# Editing a minibinder against a ribonuclease P protein

The target is the ribonuclease P protein component from Buchnera aphidicola.

Target sequence: MIFENSNSLVKNTFSLQKKKKIINLVEFDYVFQQPKIVKNLYFTLFSRKNFLNYSRLGILVNKKNIKYAYCRNYIKRIIKEKFRIYQHQLLFLDFIIVVKKIIVFKKKKFIKNLEELWFFSYNFLLD

Starting binder: DEDEDEDEDGEGSEELERRVDRMMRPLFRRMHRLARELREVRRQLRDAEGGGAAERRRLRRRRRAIQREMRRIFRIGRRVLALV

Here is the predicted structure of the unmutated complex.
């Protein structure tokens, strides 16, 4: 009778998160087999063409690199927002962003390095 | 190491970053436009599969031109970002 509520909830969750995330070891391993790599002060980006009609994002924020949970959550939020903004140019790539150890955190520089990351990712479209 | 300021690289550095941002924004806009054009041409090439050879040749030439321009802009962006 009322599976509309459950269906609506599942749709929203499925379409926003699962569709655009790299979520298992096989998917991570796929990218790591033959990645295009871009590095800067804060990040290493691994990218590979996928066989989907959209880009996916995996974010690796190791506790050894970023000690505090609130910092890891903040970093993930910023990265996801920038991905959402730029994702339309990168429809057929899987991306894995590995956050490096941050010795000196400066917000402007962090955001600048993230913009750099996405700009250099356009190189993946040239292949 | 680091353990200095939490949000500062120096006053001269901030001015340089502002100039870098001004140079990068149009490059991002150009790359975005070219990336959209590349997607469109690639789609047209797929639709023209099995079609006339002249049309496919024209589309491949267009694709190559877009890719060449993207490579040029990429090199400029790399130089601009190296100033930071």
């Amino acid at each position: 009778m009322i599976f509309e509520n459950s269906n609506s909830l599942v749709k929203n969750t499925f379409s926003l998160q699962k569709k655009k995330k790299i979520i298992n070891l096989v998917e991570f391993d796929y990218v790591f087999q033959q990645p295009k790599i871009v590095k800067n002060l804060y990040f290493t980006l691994f990218s590979r063409k996928n066989f989907l009609n959209y880009s996916r994002l995996g974010i690796l924020v190791n506790k050894k690199n970023i000690k505090y949970a609130y910092c890891r959550n903040y970093i993930k939020r910023i990265i996801k927002e920038k991905f959402r903004i730029y994702q339309h140019q990168l429809l057929f790539l899987d991306f894995i962003i590995v956050v490096k150890k941050i010795i000196v955190f400066k917000k402007k520089k962090f955001i600048k390095n993230l913009e750099e990351l996405w700009f250099f990712s356009y190189n993946f479209l040239l292949d | 190491d680091e353990d200095e300021d939490e949000d500062e690289d120096g006053e001269g550095s901030e001015e340089l970053e502002r100039r870098v941002d001004r140079m990068m924004r149009p490059l991002f806009r150009r790359m975005h436009r070219l990336a959209r054009e590349l997607r469109e041409v690639r789609r047209q090439l797929r639709d023209a599969e099995g079609g006339g050879a002249a049309e496919r040749r024209r589309l491949r030439r267009r694709r190559r031109a877009i890719q060449r321009e993207m490579r040029r802009i990429f090199r400029i962006g790399r130089r601009v970002l190296a100033l930071v």

Nothing here is measured in a lab: every structure and outcome is a computed prediction.

## p.Phe74Leu

Q: Frankly, is p.Phe74Leu bad news for binding?

A: No, predicted binding rises sharply, making this the best design so far. The starting binder has no reliable placement, whereas Leu74, in helix 3, settles against target Phe119 and Phe120. Leucine may fit this aromatic patch better than a rigid ring.

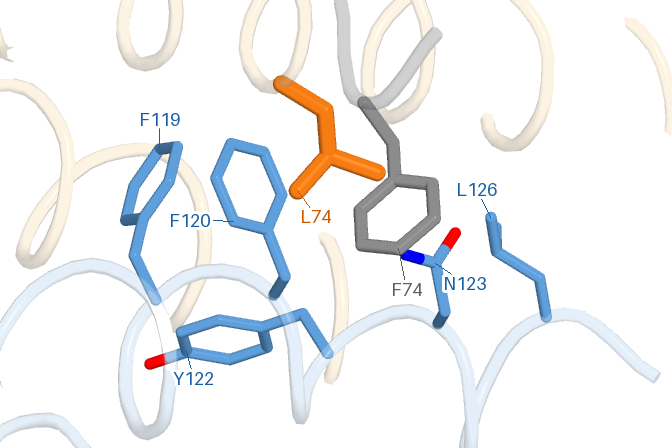
p.Phe74Leu near target Phe119 and Phe120, with the old side chain gray, the new orange and target residues blue. The close-ups each come from a single predicted structure, whose polar contacts are dashed; some don't hold up in repeat predictions, and the text doesn't count them.

## p.His32Arg

Q: Excuse the basic question, but what does p.His32Arg do to affinity?

A: It leaves predicted affinity about the same and is not kept. Either side chain at this helix 2 position rests against target Gln89 and Leu91.

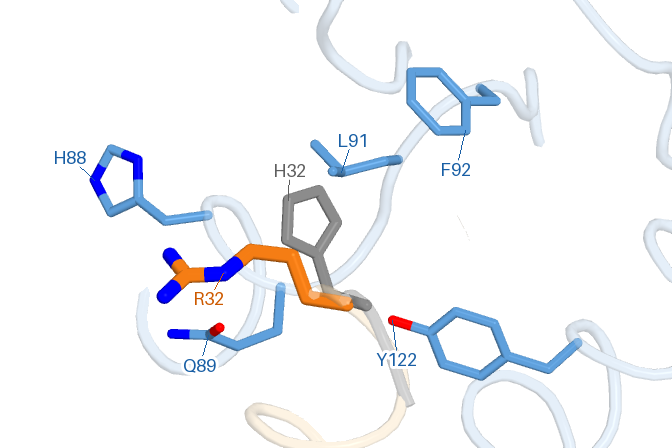
p.His32Arg beside target Gln89 and Leu91.

## p.Arg39Asn

Q: Would switching to p.Arg39Asn improve the best design so far?

A: Yes, an improvement is predicted, and the edit stays. Arg39, in helix 2, lies against target Phe92, while asparagine only grazes Phe92 and Lys49. Removing a positive charge near that lysine may help.

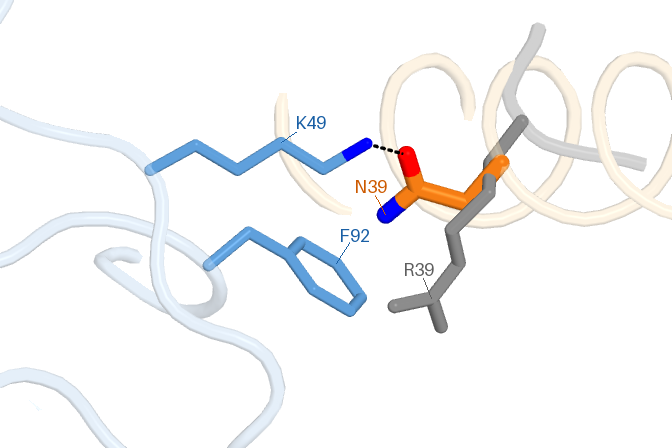
p.Arg39Asn beside target Lys49 and Phe92.

## p.Arg36Gln

Q: What is the verdict on p.Arg36Gln: tighter, looser or the same?

A: Looser, by prediction, so Arg36 stays in helix 2. Its long side chain leans on target Phe92, which glutamine hardly reaches, probably leaving the ring less covered.

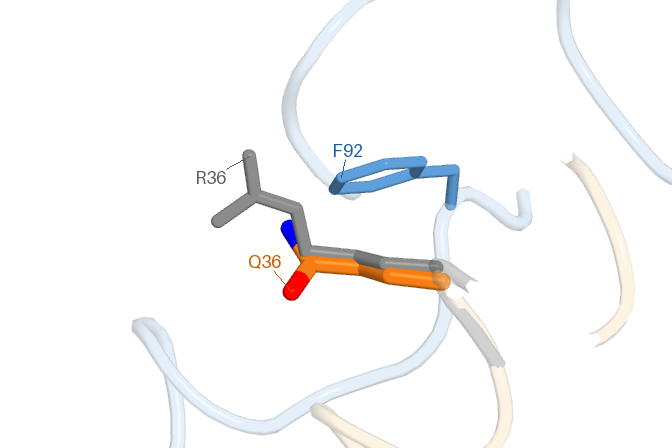
p.Arg36Gln beside target Phe92.

## p.Ala35Val, p.Leu74Val and p.Leu81Gly

Q: Are p.Ala35Val, p.Leu74Val and p.Leu81Gly together bad news?

A: Yes, predicted binding suffers badly, and all are dropped. Previously Ala35 meets target Tyr122, Leu74 the phenylalanine pair, and Leu81 target Glu115 and Glu116. Now the binder has no convincing placement. Crowding at 35, shorter reach at 74 or a helix-loosening glycine could each contribute.

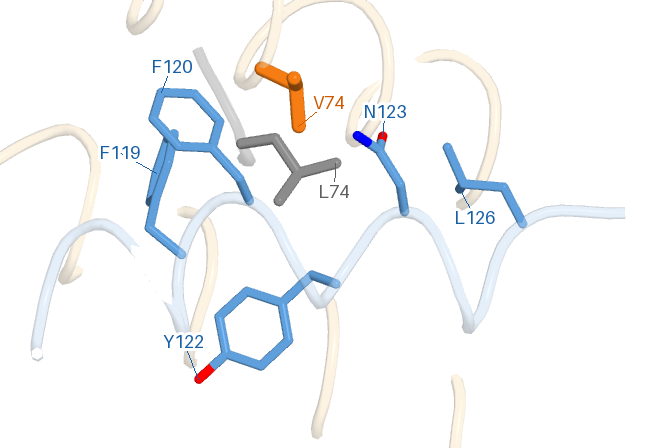
p.Leu74Val near target Phe119 and Phe120.

## p.Asn39Gln

Q: What does p.Asn39Gln do to affinity?

A: It greatly reduces predicted affinity, so Asn39 stays. Glutamine brushes target Leu125 instead of Lys49 and Phe92, and binder Glu17 loses its salt bridge to target Lys107. These changes do not readily explain so large a drop.

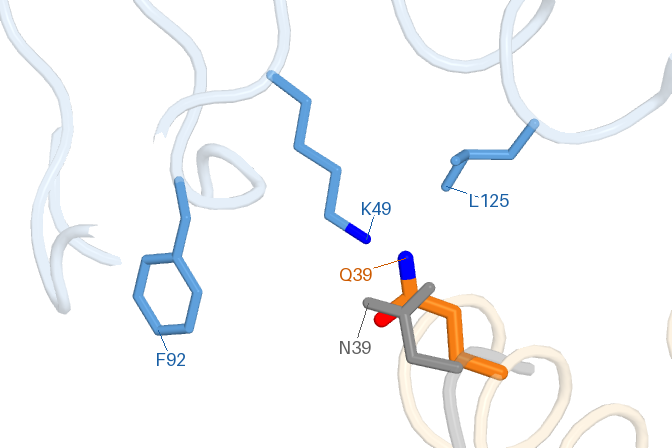
p.Asn39Gln with target Lys49, Phe92 and Leu125.

## p.Glu17Asp, p.Gln67Arg and p.Arg78Glu

Q: Would adopting p.Glu17Asp, p.Gln67Arg and p.Arg78Glu improve the binder?

A: No, a setback is predicted, and none is kept. Glu17, in helix 2, pairs with target Lys107 and touches Ile111, whereas the shorter aspartate just skims target Lys112. Binder positions 67 and 78 keep their respective target partners, Leu126 and Phe120. The lost salt bridge is a plausible cause, but no edit is isolated.

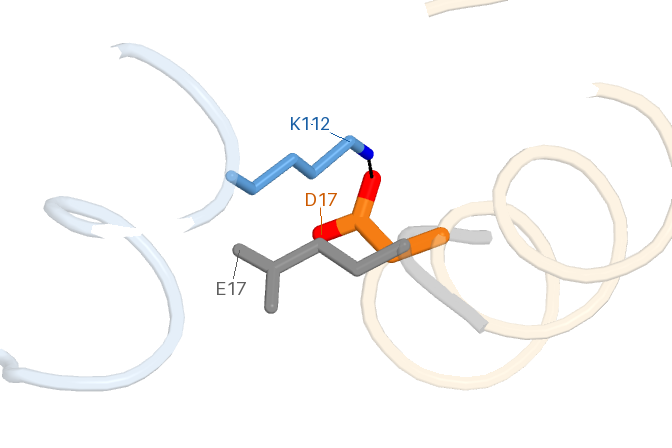
p.Glu17Asp near target Lys112, with the old binder overlaid on the new pose.

## p.Asp7Trp

Q: Is binding tighter, looser or the same with p.Asp7Trp?

A: Looser in the prediction, so the edit is dropped. Asp7, in helix 1, has no lasting partner, while tryptophan reaches target Cys71, Tyr74, Ile75 and Phe105. However, binder Phe28 loses target Tyr122, and binder His32 loses target Leu91. The new patch may come at the main interface's expense.

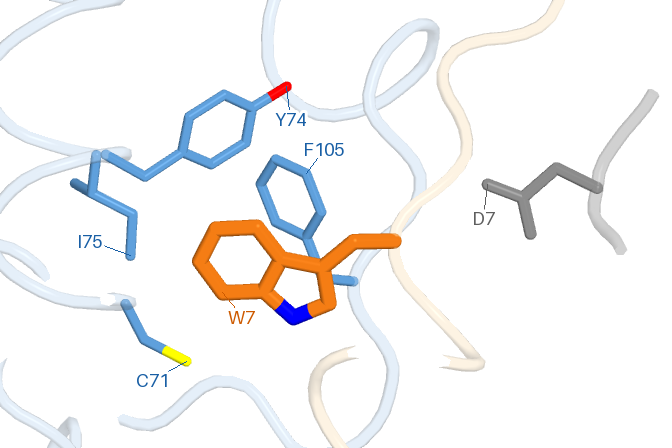
p.Asp7Trp among target Cys71, Tyr74, Ile75 and Phe105, with the old binder overlaid on the new pose.

## p.Phe28Leu

Q: Honestly, is p.Phe28Leu bad news for binding?

A: Yes, predicted binding suffers severely, so Phe28 stays. This helix 2 ring nestles among target Tyr86, Gln89, Leu90, Trp118, Phe119 and Tyr122. With leucine, no dependable pose emerges, suggesting that this largely aromatic site needs a broad, flat side chain.

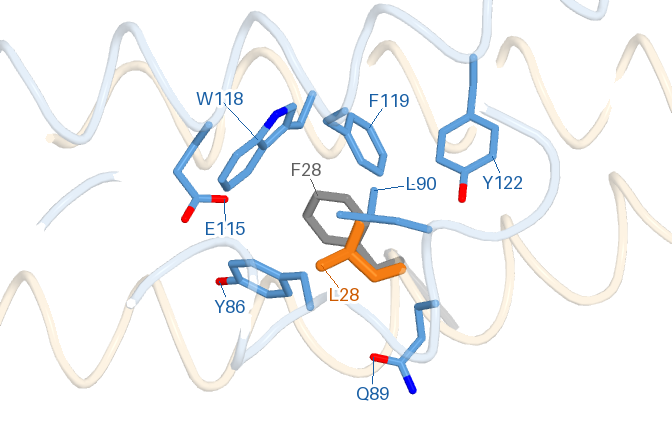
p.Phe28Leu overlaid on the earlier pose, near target Tyr86, Trp118, Phe119 and Tyr122.

## p.His32Arg, p.Arg42Lys and p.Leu81Phe

Q: Simply put, what do p.His32Arg, p.Arg42Lys and p.Leu81Phe do to affinity?

A: They raise predicted affinity, and all carry forward. Phe81, in helix 3, trades target Glu115 for Phe119 and Phe120 while keeping Glu116. Lys42 retains a hydrogen bond to target Leu125's backbone without arginine's close approach to the positive target Lys49. Arg32 keeps target Gln89 but loses Leu91.

The pose also shifts: binder Asn39 gains a hydrogen bond to target Gln89's backbone, and binder Glu17 loses its salt bridge. Aromatic packing and reduced repulsion may both help, though no single edit can take the credit.

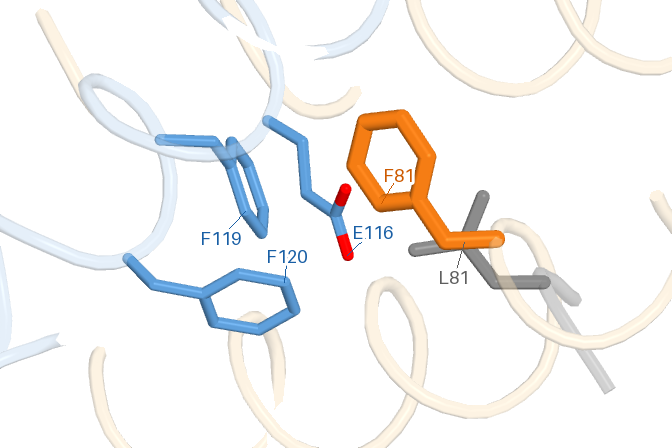
p.Leu81Phe near target Glu116, Phe119 and Phe120, with the old binder overlaid on the new pose.

## p.Arg32Gln, p.Arg71Gln and p.Leu74Ala

Q: Would p.Arg32Gln, p.Arg71Gln and p.Leu74Ala improve the best design so far?

A: No, they bring a large predicted setback and are discarded. Beforehand, Arg32 touches target Gln89, Arg71 target Leu126, and Leu74 target Phe119, Phe120 and Asn123. The variant cannot be placed reliably, perhaps because shortening all three removes too much packing.

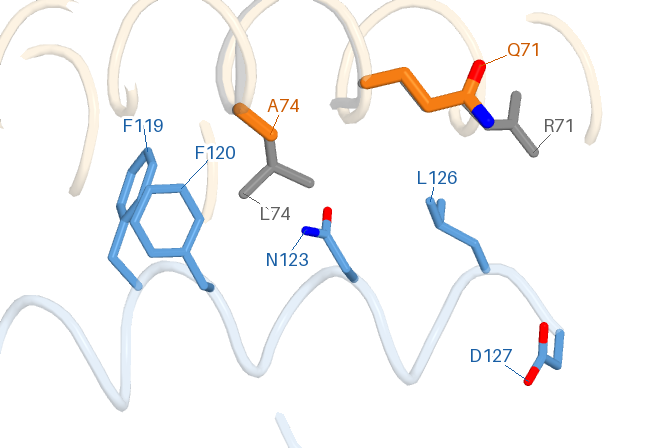
p.Leu74Ala and p.Arg71Gln near target Phe119, Phe120 and Leu126.

## p.Asn39Tyr

Q: Your verdict on p.Asn39Tyr: tighter, looser or unchanged?

A: Looser, as modelled, so Asn39 stays. Tyrosine lies against target Phe92 in a shifted pose, giving up the hydrogen bond to target Gln89 and the contact with Leu91. The ring may be too bulky for the earlier arrangement.

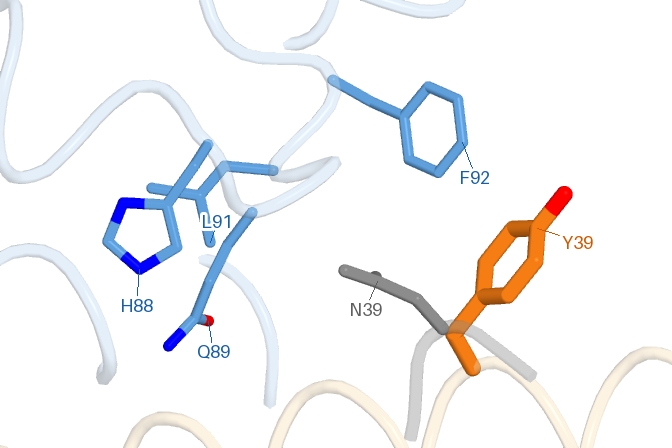
p.Asn39Tyr with target Gln89, Leu91 and Phe92.

## p.Met31Ile, p.Met70Val and p.Leu74Tyr

Q: Do p.Met31Ile, p.Met70Val and p.Leu74Tyr spell bad news?

A: Yes, predicted binding falls steeply, and none stays. Both methionines originally touch target Tyr122, with Met70 also reaching target Leu126, while Leu74 covers the phenylalanine pair. No trustworthy pose remains. Stiffer, branched replacements for methionine or a ring back at 74 could spoil the fit.

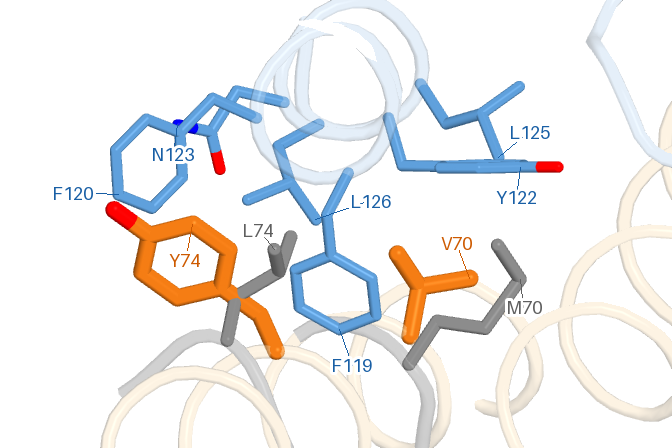
p.Leu74Tyr and p.Met70Val near target Phe119, Phe120, Tyr122 and Leu126.

## p.Leu74Met

Q: Another basic question: what does p.Leu74Met do to affinity?

A: It reduces computed affinity, so Leu74 stays. Methionine keeps target Phe120 and Asn123 but exchanges Phe119 for Leu126. Both side chains are hydrophobic, so leucine's shape seems to matter.

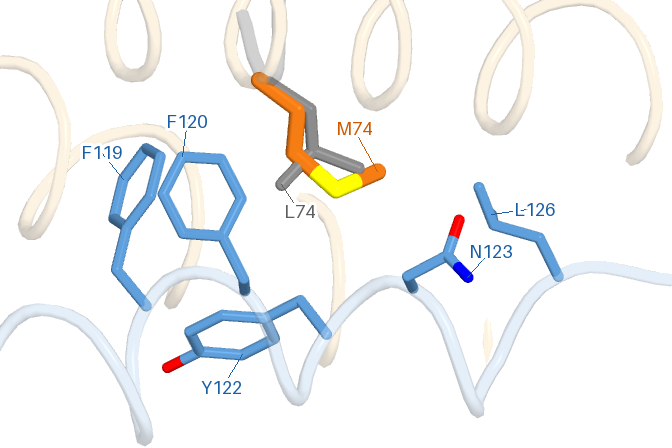
p.Leu74Met among target Phe119, Phe120, Asn123 and Leu126.

## p.Met24Tyr, p.Asn39Leu and p.Arg63His

Q: Would moving to p.Met24Tyr, p.Asn39Leu and p.Arg63His be an improvement?

A: No, a setback is expected, and the variant is set aside. Position 24, in helix 2, leaves target Phe119 and hydrogen bonds to Glu115. Leu39 still touches target Leu91, but its side chain cannot hydrogen bond to Gln89. Position 63 has no steady partner either way. Either lost interaction could matter.

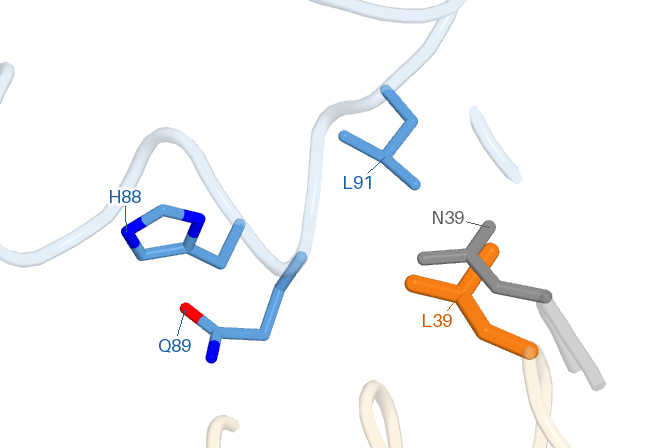
p.Asn39Leu beside target His88, Gln89 and Leu91.

## p.Glu17Met, p.Leu38Val and p.Asp47Ala

Q: Tighter, looser or the same with p.Glu17Met, p.Leu38Val and p.Asp47Ala?

A: Tighter, by prediction, and these helix 2 edits are kept. Glu17 only skims target Lys112, whereas methionine lies along both Lys108 and Lys112, plausibly against their hydrocarbon stems. Val38 sits more snugly on target Leu125 than leucine does, and position 47 has no lasting contact before or after. Binder Glu14 gains a salt bridge to target Lys108, although binder Asn39 loses its hydrogen bond. Each edit's share is unknown.

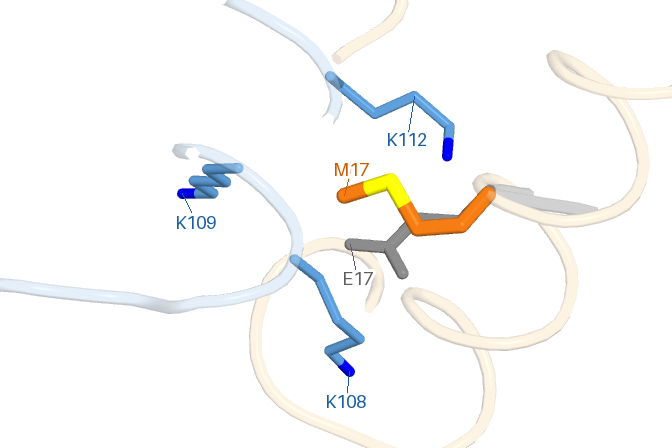
p.Glu17Met near target Lys108, Lys109 and Lys112, with the old binder overlaid on the new pose.

## What the predictions favor

The overall best design carries p.Glu17Met, p.His32Arg, p.Leu38Val, p.Arg39Asn, p.Arg42Lys, p.Asp47Ala, p.Phe74Leu and p.Leu81Phe. It is predicted to bind far better than the start, with a confidently modelled interface.

Final binder: DEDEDEDEDGEGSEELMRRVDRMMRPLFRRMRRLAREVNEVKRQLRAAEGGGAAERRRLRRRRRAIQREMRRILRIGRRVFALV

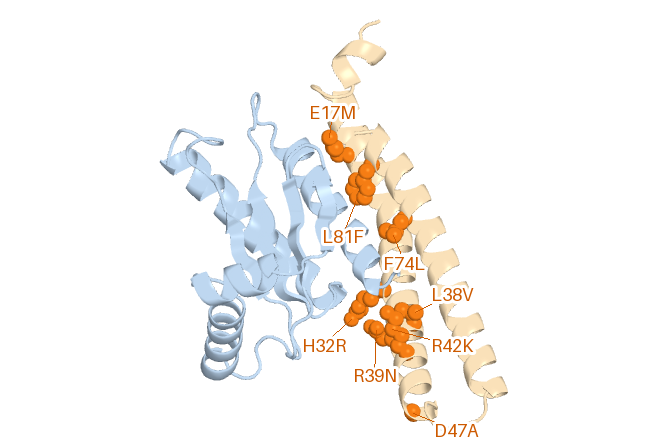
The final complex, with the target pale blue, the binder pale orange and changed side chains as orange spheres.

The predictions favor a hydrophobic face on binder helices 2 and 3 that covers target Trp118, Phe119, Phe120 and Tyr122 and extends to Leu125 and Leu126. The clearest preferences are an aromatic ring at binder position 28 and leucine at 74. Binder Met24, Met31, Met70 and Phe81 add packing, though they are tested only in combined edits.

At the edges, the favored binder meets target Lys108 and Lys112 with acidic Glu14 and Asp21 and nonpolar Met17. It keeps a long arginine at 36 and a small, polar asparagine at 39. The predictions argue against shrinking Phe28, replacing Leu74 even with a similar residue, enlarging Asn39, or reaching for a separate patch with tryptophan at 7.